# Substitutions in a nanobody modelled against a TetR-family regulator

The target is a TetR-family transcriptional regulator from Actinomycetes.

Target sequence: MTSDVASRLRRAPRQERSRAMVDRILDAGEQMLIAHGFDGASTNRIAAAAGISPGSLYQYFPNKDAIAAAVIDRFSDQLSARVAARVSERLDQPAPDYVRESIAALIEALDVHPEFLRAVMEQTPRLGTGSKLVAFEQRIGELTVAYLTINKRQVRTDVTVDVAAWMLVRMVEHLCVRYILDQPSIEREKFIDEVTLMALNYLRPWPTPPEDCFGSPR

Starting nanobody, numbered sequentially rather than by an antibody scheme: QVQLQESGGGLVQAGGSLRLSCAASGRTSSAALMGWFRQAPGKEREFVTAIAISFDITNYADSVKGRFTISRDNAKNTAYLQMNSLKPEDTAVYYCAGIFSDPNNPGRLFLYWGQGTQVTVSS

Structure prediction before any mutation:
């Protein structure tokens, strides 16, 4: 159980049985979000799906907002863990390999439960001031800043690594989410190649414009 | 605001060992990354090793693999670099690097550098 999920509990689980109950509640919450959307995913429905009374549910979570937020945070942690596992052996690997493997891992992870992804992204309101996948963005942001710092020679000198990581994480996340949900007529390997190209071109030094482009005086 | 302070540099004979420390102070949560870079005279700063703390991933430059070990003490916000089998080519100023979130803007990560500590390996 991650620290983000724990922060949304009414009380922290103290024993393995209590942690298993939190997982059952989150599994039930996920099912109810898919089946009924956020508005229809009442705490009574979640409790019934988890096989517990509403009173027992309230001992763990104060309302459905807390349950939905915890379900989304768990999903975000799973996404970041799958991306990290794909690239974790070599943070010093070349940018084309690192970027491509990261995008491929994210696409794979998002495609496991596309109906849940839709429930989160399109059918659940924002439950805080950040994005719906804020835990993913924070954790992958840390890894991306680490990668760019280690490989700073591959990054143009006129952008800081924190700005570059912020831009890249949001660009890649948005495009990958839309690819899974919208199912455009773009072959998967081609999509991955195109997003990889966008990320690499963003990181490369910009060429000096040719002198003739802007009517240079003679 | 985070301040990084290196210690433990000095003069050592080839084949010897040194242990560097980097302590982080100021307004901070735990680091997202702690690491070491080095800069020899007339050369660009180069990567030595780092640990990406959120994922417990450790990386080493090829030139130091098997000889250097990074470790950390999260309670003290301190990173350590154990340098064994030192060579004259390891002579450089060693800089600690750390990545921390801004407590006022949790989505913002900032890279901080220490002032550097000199390591000199004589033949």
């Amino acid at each position: 159980m991650t620290s983000d999920v724990a922060s949304r509990l009414r009380r922290a689980p103290r024993q393995e049985r209590s942690r298993a109950m939190v997982d059952r509640i989150l599994d039930a919450g996920e099912q109810m979000l898919i089946a009924h959307g956020f508005d229809g995913a009442s705490t009574n429905r979640i409790a019934a799906a988890a096989g517990i009374s509403p009173g027992s549910l309230y001992q763990y979570f104060p309302n459905k907002d807390a349950i939905a937020a915890a379900v989304i945070d768990r999903f975000s942690d799973q996404l970041s863990a799958r991306v990290a596992a794909r690239v974790s052996e070599r943070l010093d690997q070349p940018a084309p390999d690192y970027v491509r493997e990261s995008i491929a891992a994210l696409i794979e992870a998002l495609d496991v439960h596309p109906e849940f992804l839709r429930a989160v992204m399109e059918q659940t309101p924002r439950l805080g001031t950040g994005s719906k996948l804020v835990a993913f963005e924070q954790r992958i942001g840390e890894l991306t800043v680490a990668y760019l710092t280690i490989n700073k020679r591959q990054v143009r000198t006129d952008v800081t690594v924190d700005v570059a990581a912020w831009m890249l994480v949001r660009m890649v996340e948005h495009l990958c989410v839309r690819y899974i949900l919208d199912q455009p007529s773009i072959e998967r390997e081609k999509f991955i190649d195109e997003v990889t190209l966008m990320a690499l071109n963003y990181l490369r030094p910009w060429p000096t414009p040719p002198e003739d482009c802007f009517g240079s005086p003679r | 605001q985070v301040q990084l302070q290196e210690s433990g540099g000095g003069l050592v004979q080839a084949g010897g060992s040194l242990r560097l420390s980097c302590a982080a102070s100021g307004r901070t949560s735990s680091a997202a990354l702690m690491g070491w870079f080095r800069q020899a005279p007339g050369k660009e700063r180069e990567f030595v090793t780092a640990i990406a703390i959120s994922f417990d991933i450790t990386n080493y430059a090829d030139s130091v693999k098997g000889r250097f070990t990074i470790s950390r003490d999260n309670a003290k916000n301190t990173a350590y670099l154990q340098m064994n089998s030192l060579k004259p080519e390891d002579t450089a100023v060693y800089y600690c690097a750390g990545i921390f979130s801004d407590p006022n803007n949790p989505g913002r990560l900032f890279l901080y550098w220490g002032q550097g500590t000199q390591v000199t390996v004589s033949s």

All structures and outcomes described here are computational predictions, not measurements.

## Step 1. Phe55His

The starting nanobody is the first template, the best design so far. Its CDR2 residue Phe55, here replaced by histidine, rests against target Ser80, Ala84, Arg139 and Leu143. Benchmarked against the template, the variant ranks far lower for predicted binding and is discarded. No reliable binding mode emerges, suggesting that this patch prefers a larger, less polar ring.

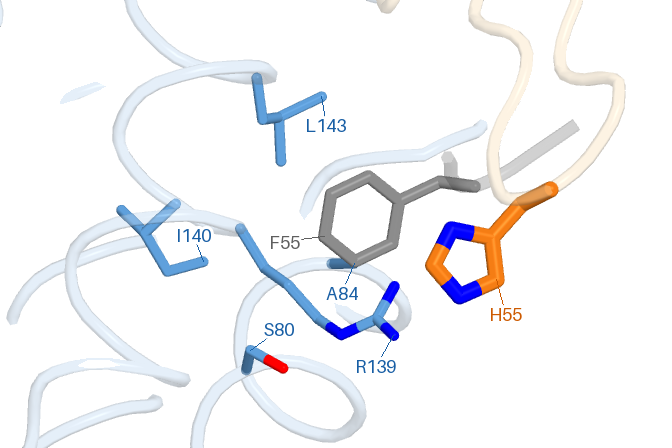
Phe55His overlaid on the template's pose, with the old side chain gray, the new one orange, and target residues, including Ala84, Arg139 and Leu143, blue. These views use one predicted model apiece and draw its polar contacts as dashes; the text follows the consensus of the predictions, so the two can differ.

## Step 2. Ser54Arg/Leu109Tyr

Ser54 in CDR2 hydrogen-bonds to target Glu142, while Leu109 in CDR3 lies against target Gly141, Glu142 and Val145. In the model, Ser54Arg/Leu109Tyr makes the binder stickier toward the target, and this variant becomes the template.

Arg54 forms a salt bridge with target Glu142, although it also touches the like-charged Arg139. Tyr109 spans target Glu142, Val145 and Asp162, and binder Asn59 loses a hydrogen bond to the target backbone. Either the charge pair or the larger ring could supply the gain.

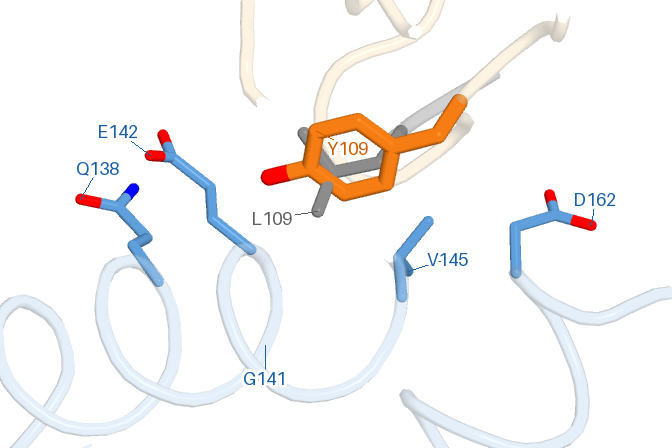
Leu109Tyr beside target Gly141, Glu142, Val145 and Asp162.

## Step 3. Arg54Lys

Lysine replaces binder Arg54, which contacts target Arg139 and Glu142. Predicted affinity falls sharply, and the template is retained. The variant cannot be placed confidently, so positive charge alone appears insufficient. The contacts do not explain why serine is tolerated here and lysine is not.

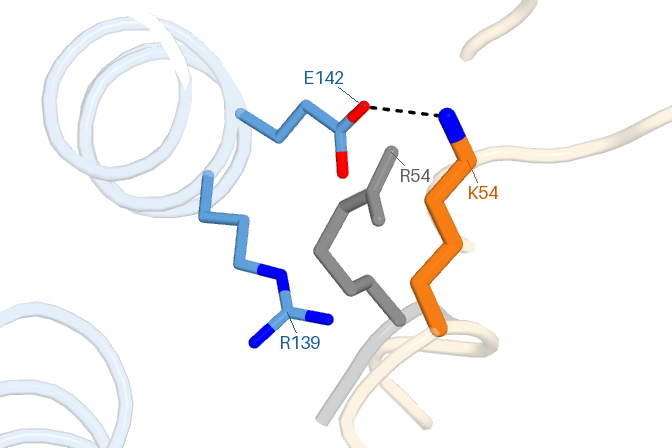
Arg54Lys with target Arg139 and Glu142.

## Step 4. Arg54Lys/Gly107Glu

The same exchange beside target Arg139 and Glu142 is paired with a substitution at CDR3 Gly107, which has no stable target contact. Carrying Arg54Lys/Gly107Glu, the nanobody is predicted to bind far worse than the template and is set aside. Its placement is again uncertain. Arg54Lys alone produces such a loss, so little can be inferred about Glu107.

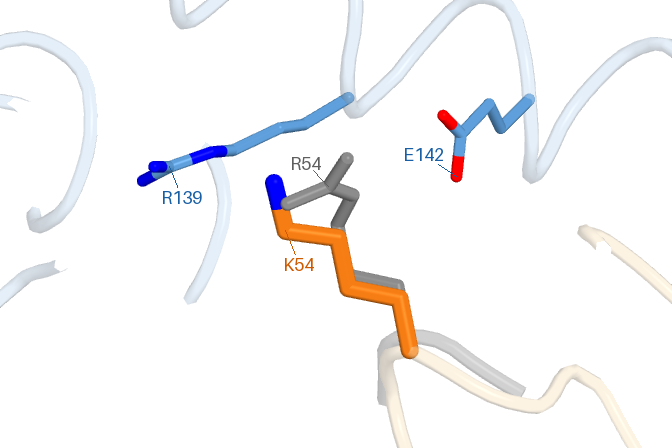
Arg54Lys superimposed on the template's pose near target Arg139 and Glu142.

## Step 5. Arg54Asp

This substitution reverses the charge of binder Arg54, the salt-bridge partner of target Glu142. Relative to the template, the variant ranks much lower for computed binding and is dropped. No dependable complex is obtained. Repulsion from Glu142 is plausible, though the lysine result suggests that more than charge matters.

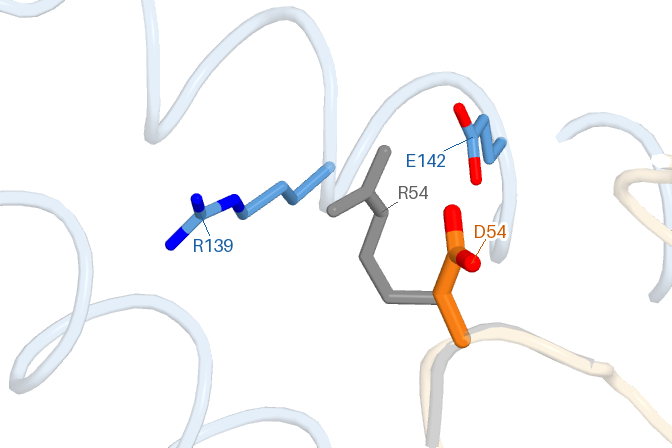
Arg54Asp overlaid on the template's pose, with target Arg139 and Glu142.

## Step 6. Arg54Asp/Phe55Met

Aspartate again replaces the arginine facing target Glu142, and methionine replaces the ring lying on target Ala84 and Leu143. The pair renders the modelled binder far less sticky and is not kept. The binding mode remains unresolved: methionine does not rescue Asp54, and its own effect cannot be separated.

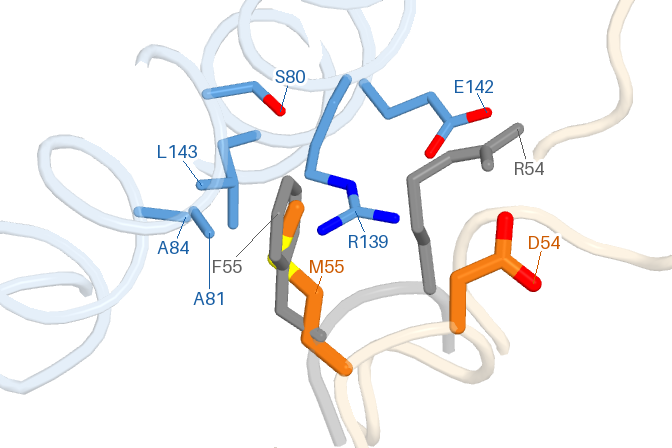
Arg54Asp/Phe55Met among target Ser80, Ala84, Arg139, Glu142 and Leu143.

## Step 7. Gly107Asp

Binder Gly107, with no persistent target partner, becomes aspartate. Predicted affinity increases, and the variant becomes the template. Asp107 rests on target Trp166 and forms a salt bridge with Arg170, while the backbone of binder Tyr109 gains a hydrogen bond to target Asp162. The acidic side chain probably anchors CDR3 to a basic site that glycine cannot reach.

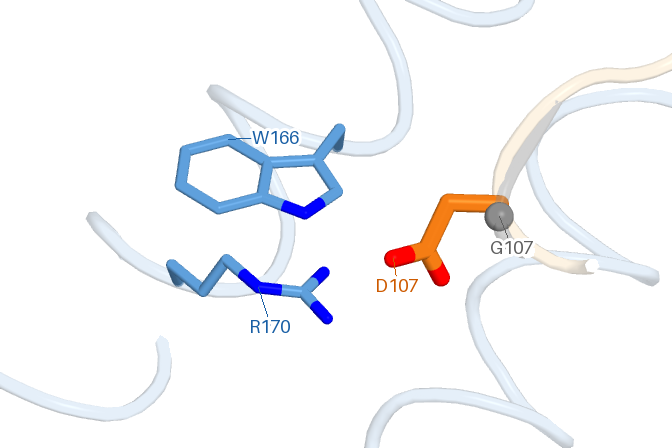
Gly107Asp with target Trp166 and Arg170.

## Step 8. Arg54Ser/Asp107Phe

Binder Arg54 pairs with target Glu142, and binder Asp107 with target Arg170. With Arg54Ser/Asp107Phe, the nanobody is expected to bind worse than the template, which stands.

Ser54 hydrogen-bonds to target Arg139 and Glu142, and Phe107 touches target Glu137, Gln138, Trp166 and Arg170. These contacts apparently do not make up for the lost salt bridges, although neither substitution can be blamed individually.

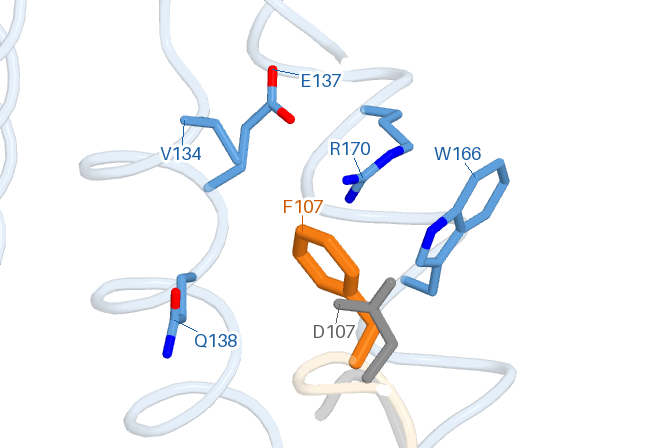
Asp107Phe beside target Glu137, Gln138, Trp166 and Arg170.

## Step 9. Ile57Thr

Threonine replaces CDR2 Ile57, which contacts target Ala84, Ser88 and Leu91. The variant ranks about level with the template for predicted binding and is not adopted. Thr57 touches target Ser88 and Glu89 and hydrogen-bonds to the Ser88 backbone. That bond may offset the lost nonpolar packing.

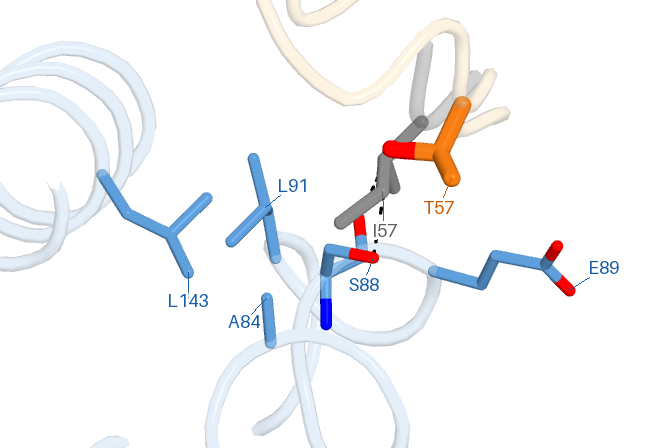
Ile57Thr with target Ala84, Ser88, Glu89 and Leu91.

## Step 10. Phe55Tyr/Leu111Phe

Binder Phe55 occupies the patch around target Ala84 and Leu143, and CDR3 Leu111 touches target Thr149. In the prediction, Phe55Tyr/Leu111Phe greatly weakens the binder's hold, so the template is unchanged. No trustworthy pose results. A hydroxyl at position 55 or extra bulk at 111 could be responsible.

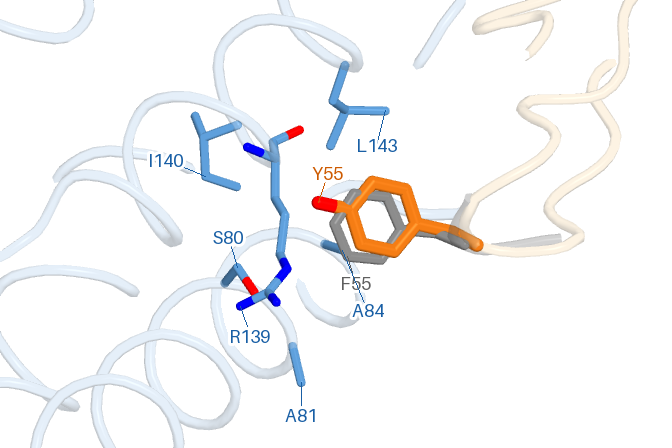
Phe55Tyr laid onto the template's pose near target Ser80, Ala84, Arg139 and Leu143.

## Step 11. Ser30Arg/Leu33Met/Ala52Leu/Asn104Asp

Ser30 in CDR1 and Asn104 in CDR3 lack stable target contacts. CDR1 Leu33 sits on target Ala146, and CDR2 Ala52 only grazes target Leu91 and Leu143. With all four substitutions, computed affinity rises, giving a new template.

Arg30 adds a salt bridge to target Glu142, and Leu52 fits against target Leu91, Leu143 and Ala146. Met33 keeps its predecessor's contact, while Asp104 remains unengaged. Charge pairing and fuller hydrophobic packing are likely contributors, but no substitution is isolated.

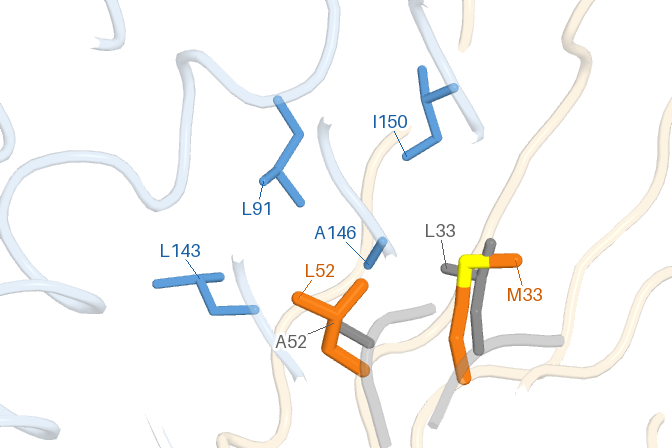
Leu33Met/Ala52Leu with target Leu91, Leu143, Ala146 and Ile150.

## Step 12. Ile57Thr/Leu111Thr

Binder Ile57 now touches target Ala84 and Ser88, and binder Leu111 touches target Thr149. Carrying threonine at both positions, the nanobody is predicted to bind better than the template and replaces it.

Thr57 lies against target Ser88 and Glu89, and Thr111 hydrogen-bonds to target Thr149. Binder Asn59 also regains its bond to the backbone of target Leu91. Because Ile57Thr was neutral earlier, the gain may reflect Thr111, the combination, or the altered surroundings in CDR2.

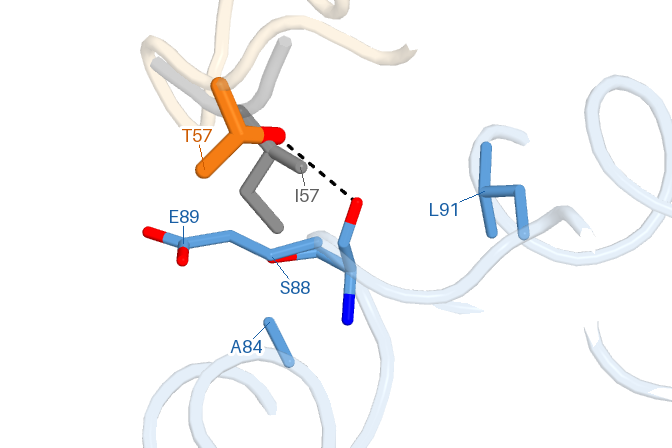
Ile57Thr beside target Ala84, Ser88, Glu89 and Leu91.

## Step 13. Tyr109Phe

Binder Tyr109 covers target Gln138, Gly141, Glu142 and Val145, hydrogen-bonding to Glu142 and the Gln138 backbone. Compared with the template, Tyr109Phe ranks about equally for modelled binding and is not carried forward. Phenylalanine keeps the packing without the hydrogen bonds, implying that the hydroxyl adds little.

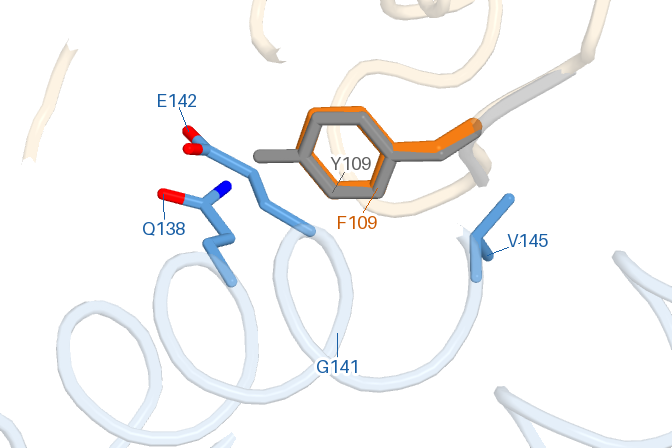
Tyr109Phe with target Gln138, Gly141, Glu142 and Val145.

## Step 14. Phe110Glu

Glutamate replaces CDR3 Phe110, which leans on target Asp162. This leaves the modelled binder about as sticky as before, and the template stays. Glu110 makes no lasting contact, and binder Thr111 loses its hold on target Thr149. New contacts from binder Arg108 and Tyr109 to target Asp162, and from binder Ile99 to target Thr149, may compensate.

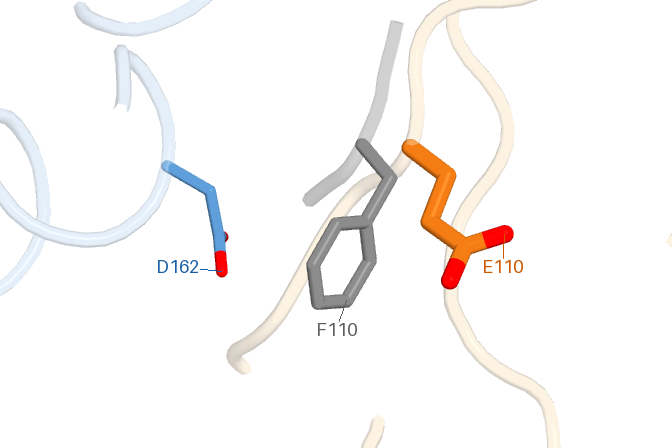
Phe110Glu near target Asp162.

## Step 15. Arg108Asn/Tyr109Leu

Binder Arg108 forms a salt bridge with target Asp162, while binder Tyr109 lies along the target helix from Gln138 to Val145. Predicted affinity is roughly maintained with Arg108Asn/Tyr109Leu, which is not adopted. Asn108 has no stable partner, but Leu109 still covers target Gly141, Glu142 and Val145. Nonpolar cover of this helix may suffice without the salt bridge.

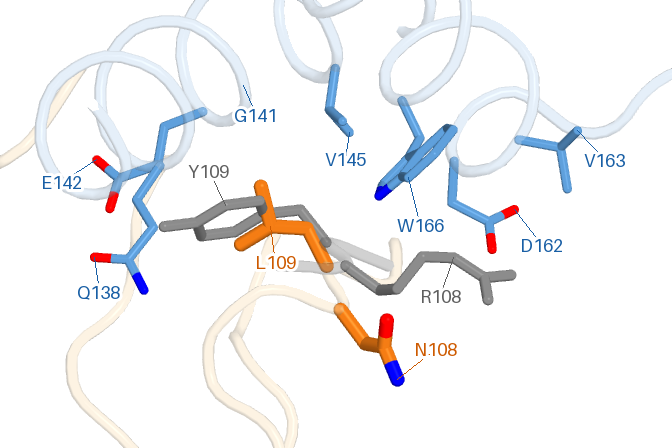
Arg108Asn/Tyr109Leu with target Gly141, Glu142, Val145 and Asp162.

## Step 16. Phe110Tyr/Thr111Val

Binder Phe110 touches target Asp162, and binder Thr111 hydrogen-bonds to target Thr149. With Phe110Tyr/Thr111Val, the nanobody is expected to bind much like the template, which is retained. Both new residues touch the same partners, although valine loses the hydrogen bond. A compact, branched shape may matter more at position 111 than polarity.

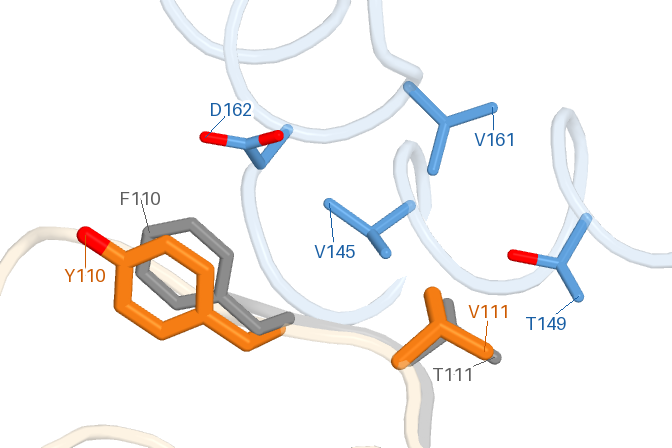
Phe110Tyr/Thr111Val beside target Val145, Thr149 and Asp162.

## Final design and predicted preferences

The best design comes from step 12 and ranks far above the starting nanobody for predicted binding, with a confidently modelled interface. It carries Ser30Arg/Leu33Met/Ala52Leu/Ser54Arg/Ile57Thr/Asn104Asp/Gly107Asp/Leu109Tyr/Leu111Thr.

Final sequence: QVQLQESGGGLVQAGGSLRLSCAASGRTSRAAMMGWFRQAPGKEREFVTAILIRFDTTNYADSVKGRFTISRDNAKNTAYLQMNSLKPEDTAVYYCAGIFSDPDNPDRYFTYWGQGTQVTVSS

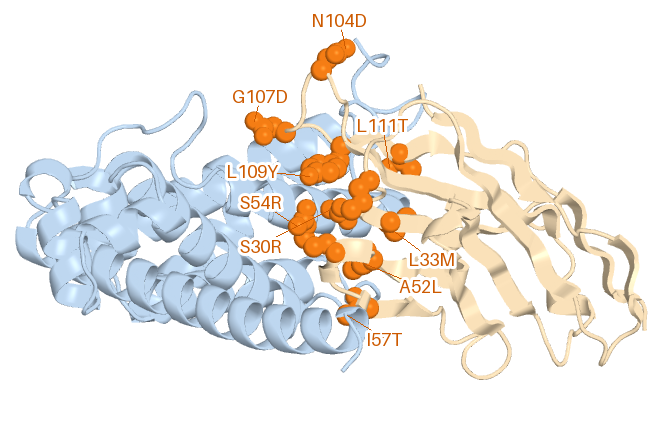
The final complex, with the target pale blue, the binder pale orange, and side chains that differ from the start as orange spheres.

The predictions favor hydrophobic packing flanked by charge pairs. In CDR2, they favor phenylalanine at 55 against target Ala84, Arg139 and Leu143, and arginine at 54 opposite target Glu142. Leucine at 52 against target Leu91 belongs to a favorable combination. In CDR3, aspartate at 107 facing target Arg170 is the only improvement shown by a single substitution. Binder framework residues Phe37 and Phe47 cover target Ile150, and binder Glu44 pairs with target Arg153, though none of these is varied.

Binder position 109 accepts tyrosine, phenylalanine or leucine over target Val145, and 111 accepts threonine or valine against target Thr149. Positions 57, 108 and 110 also tolerate change. The predictions argue against lysine or aspartate at 54, histidine at 55, and giving up the salt bridges at 54 and 107 together. Methionine and tyrosine at 55 appear only in poorly ranked combinations, so phenylalanine remains the supported choice.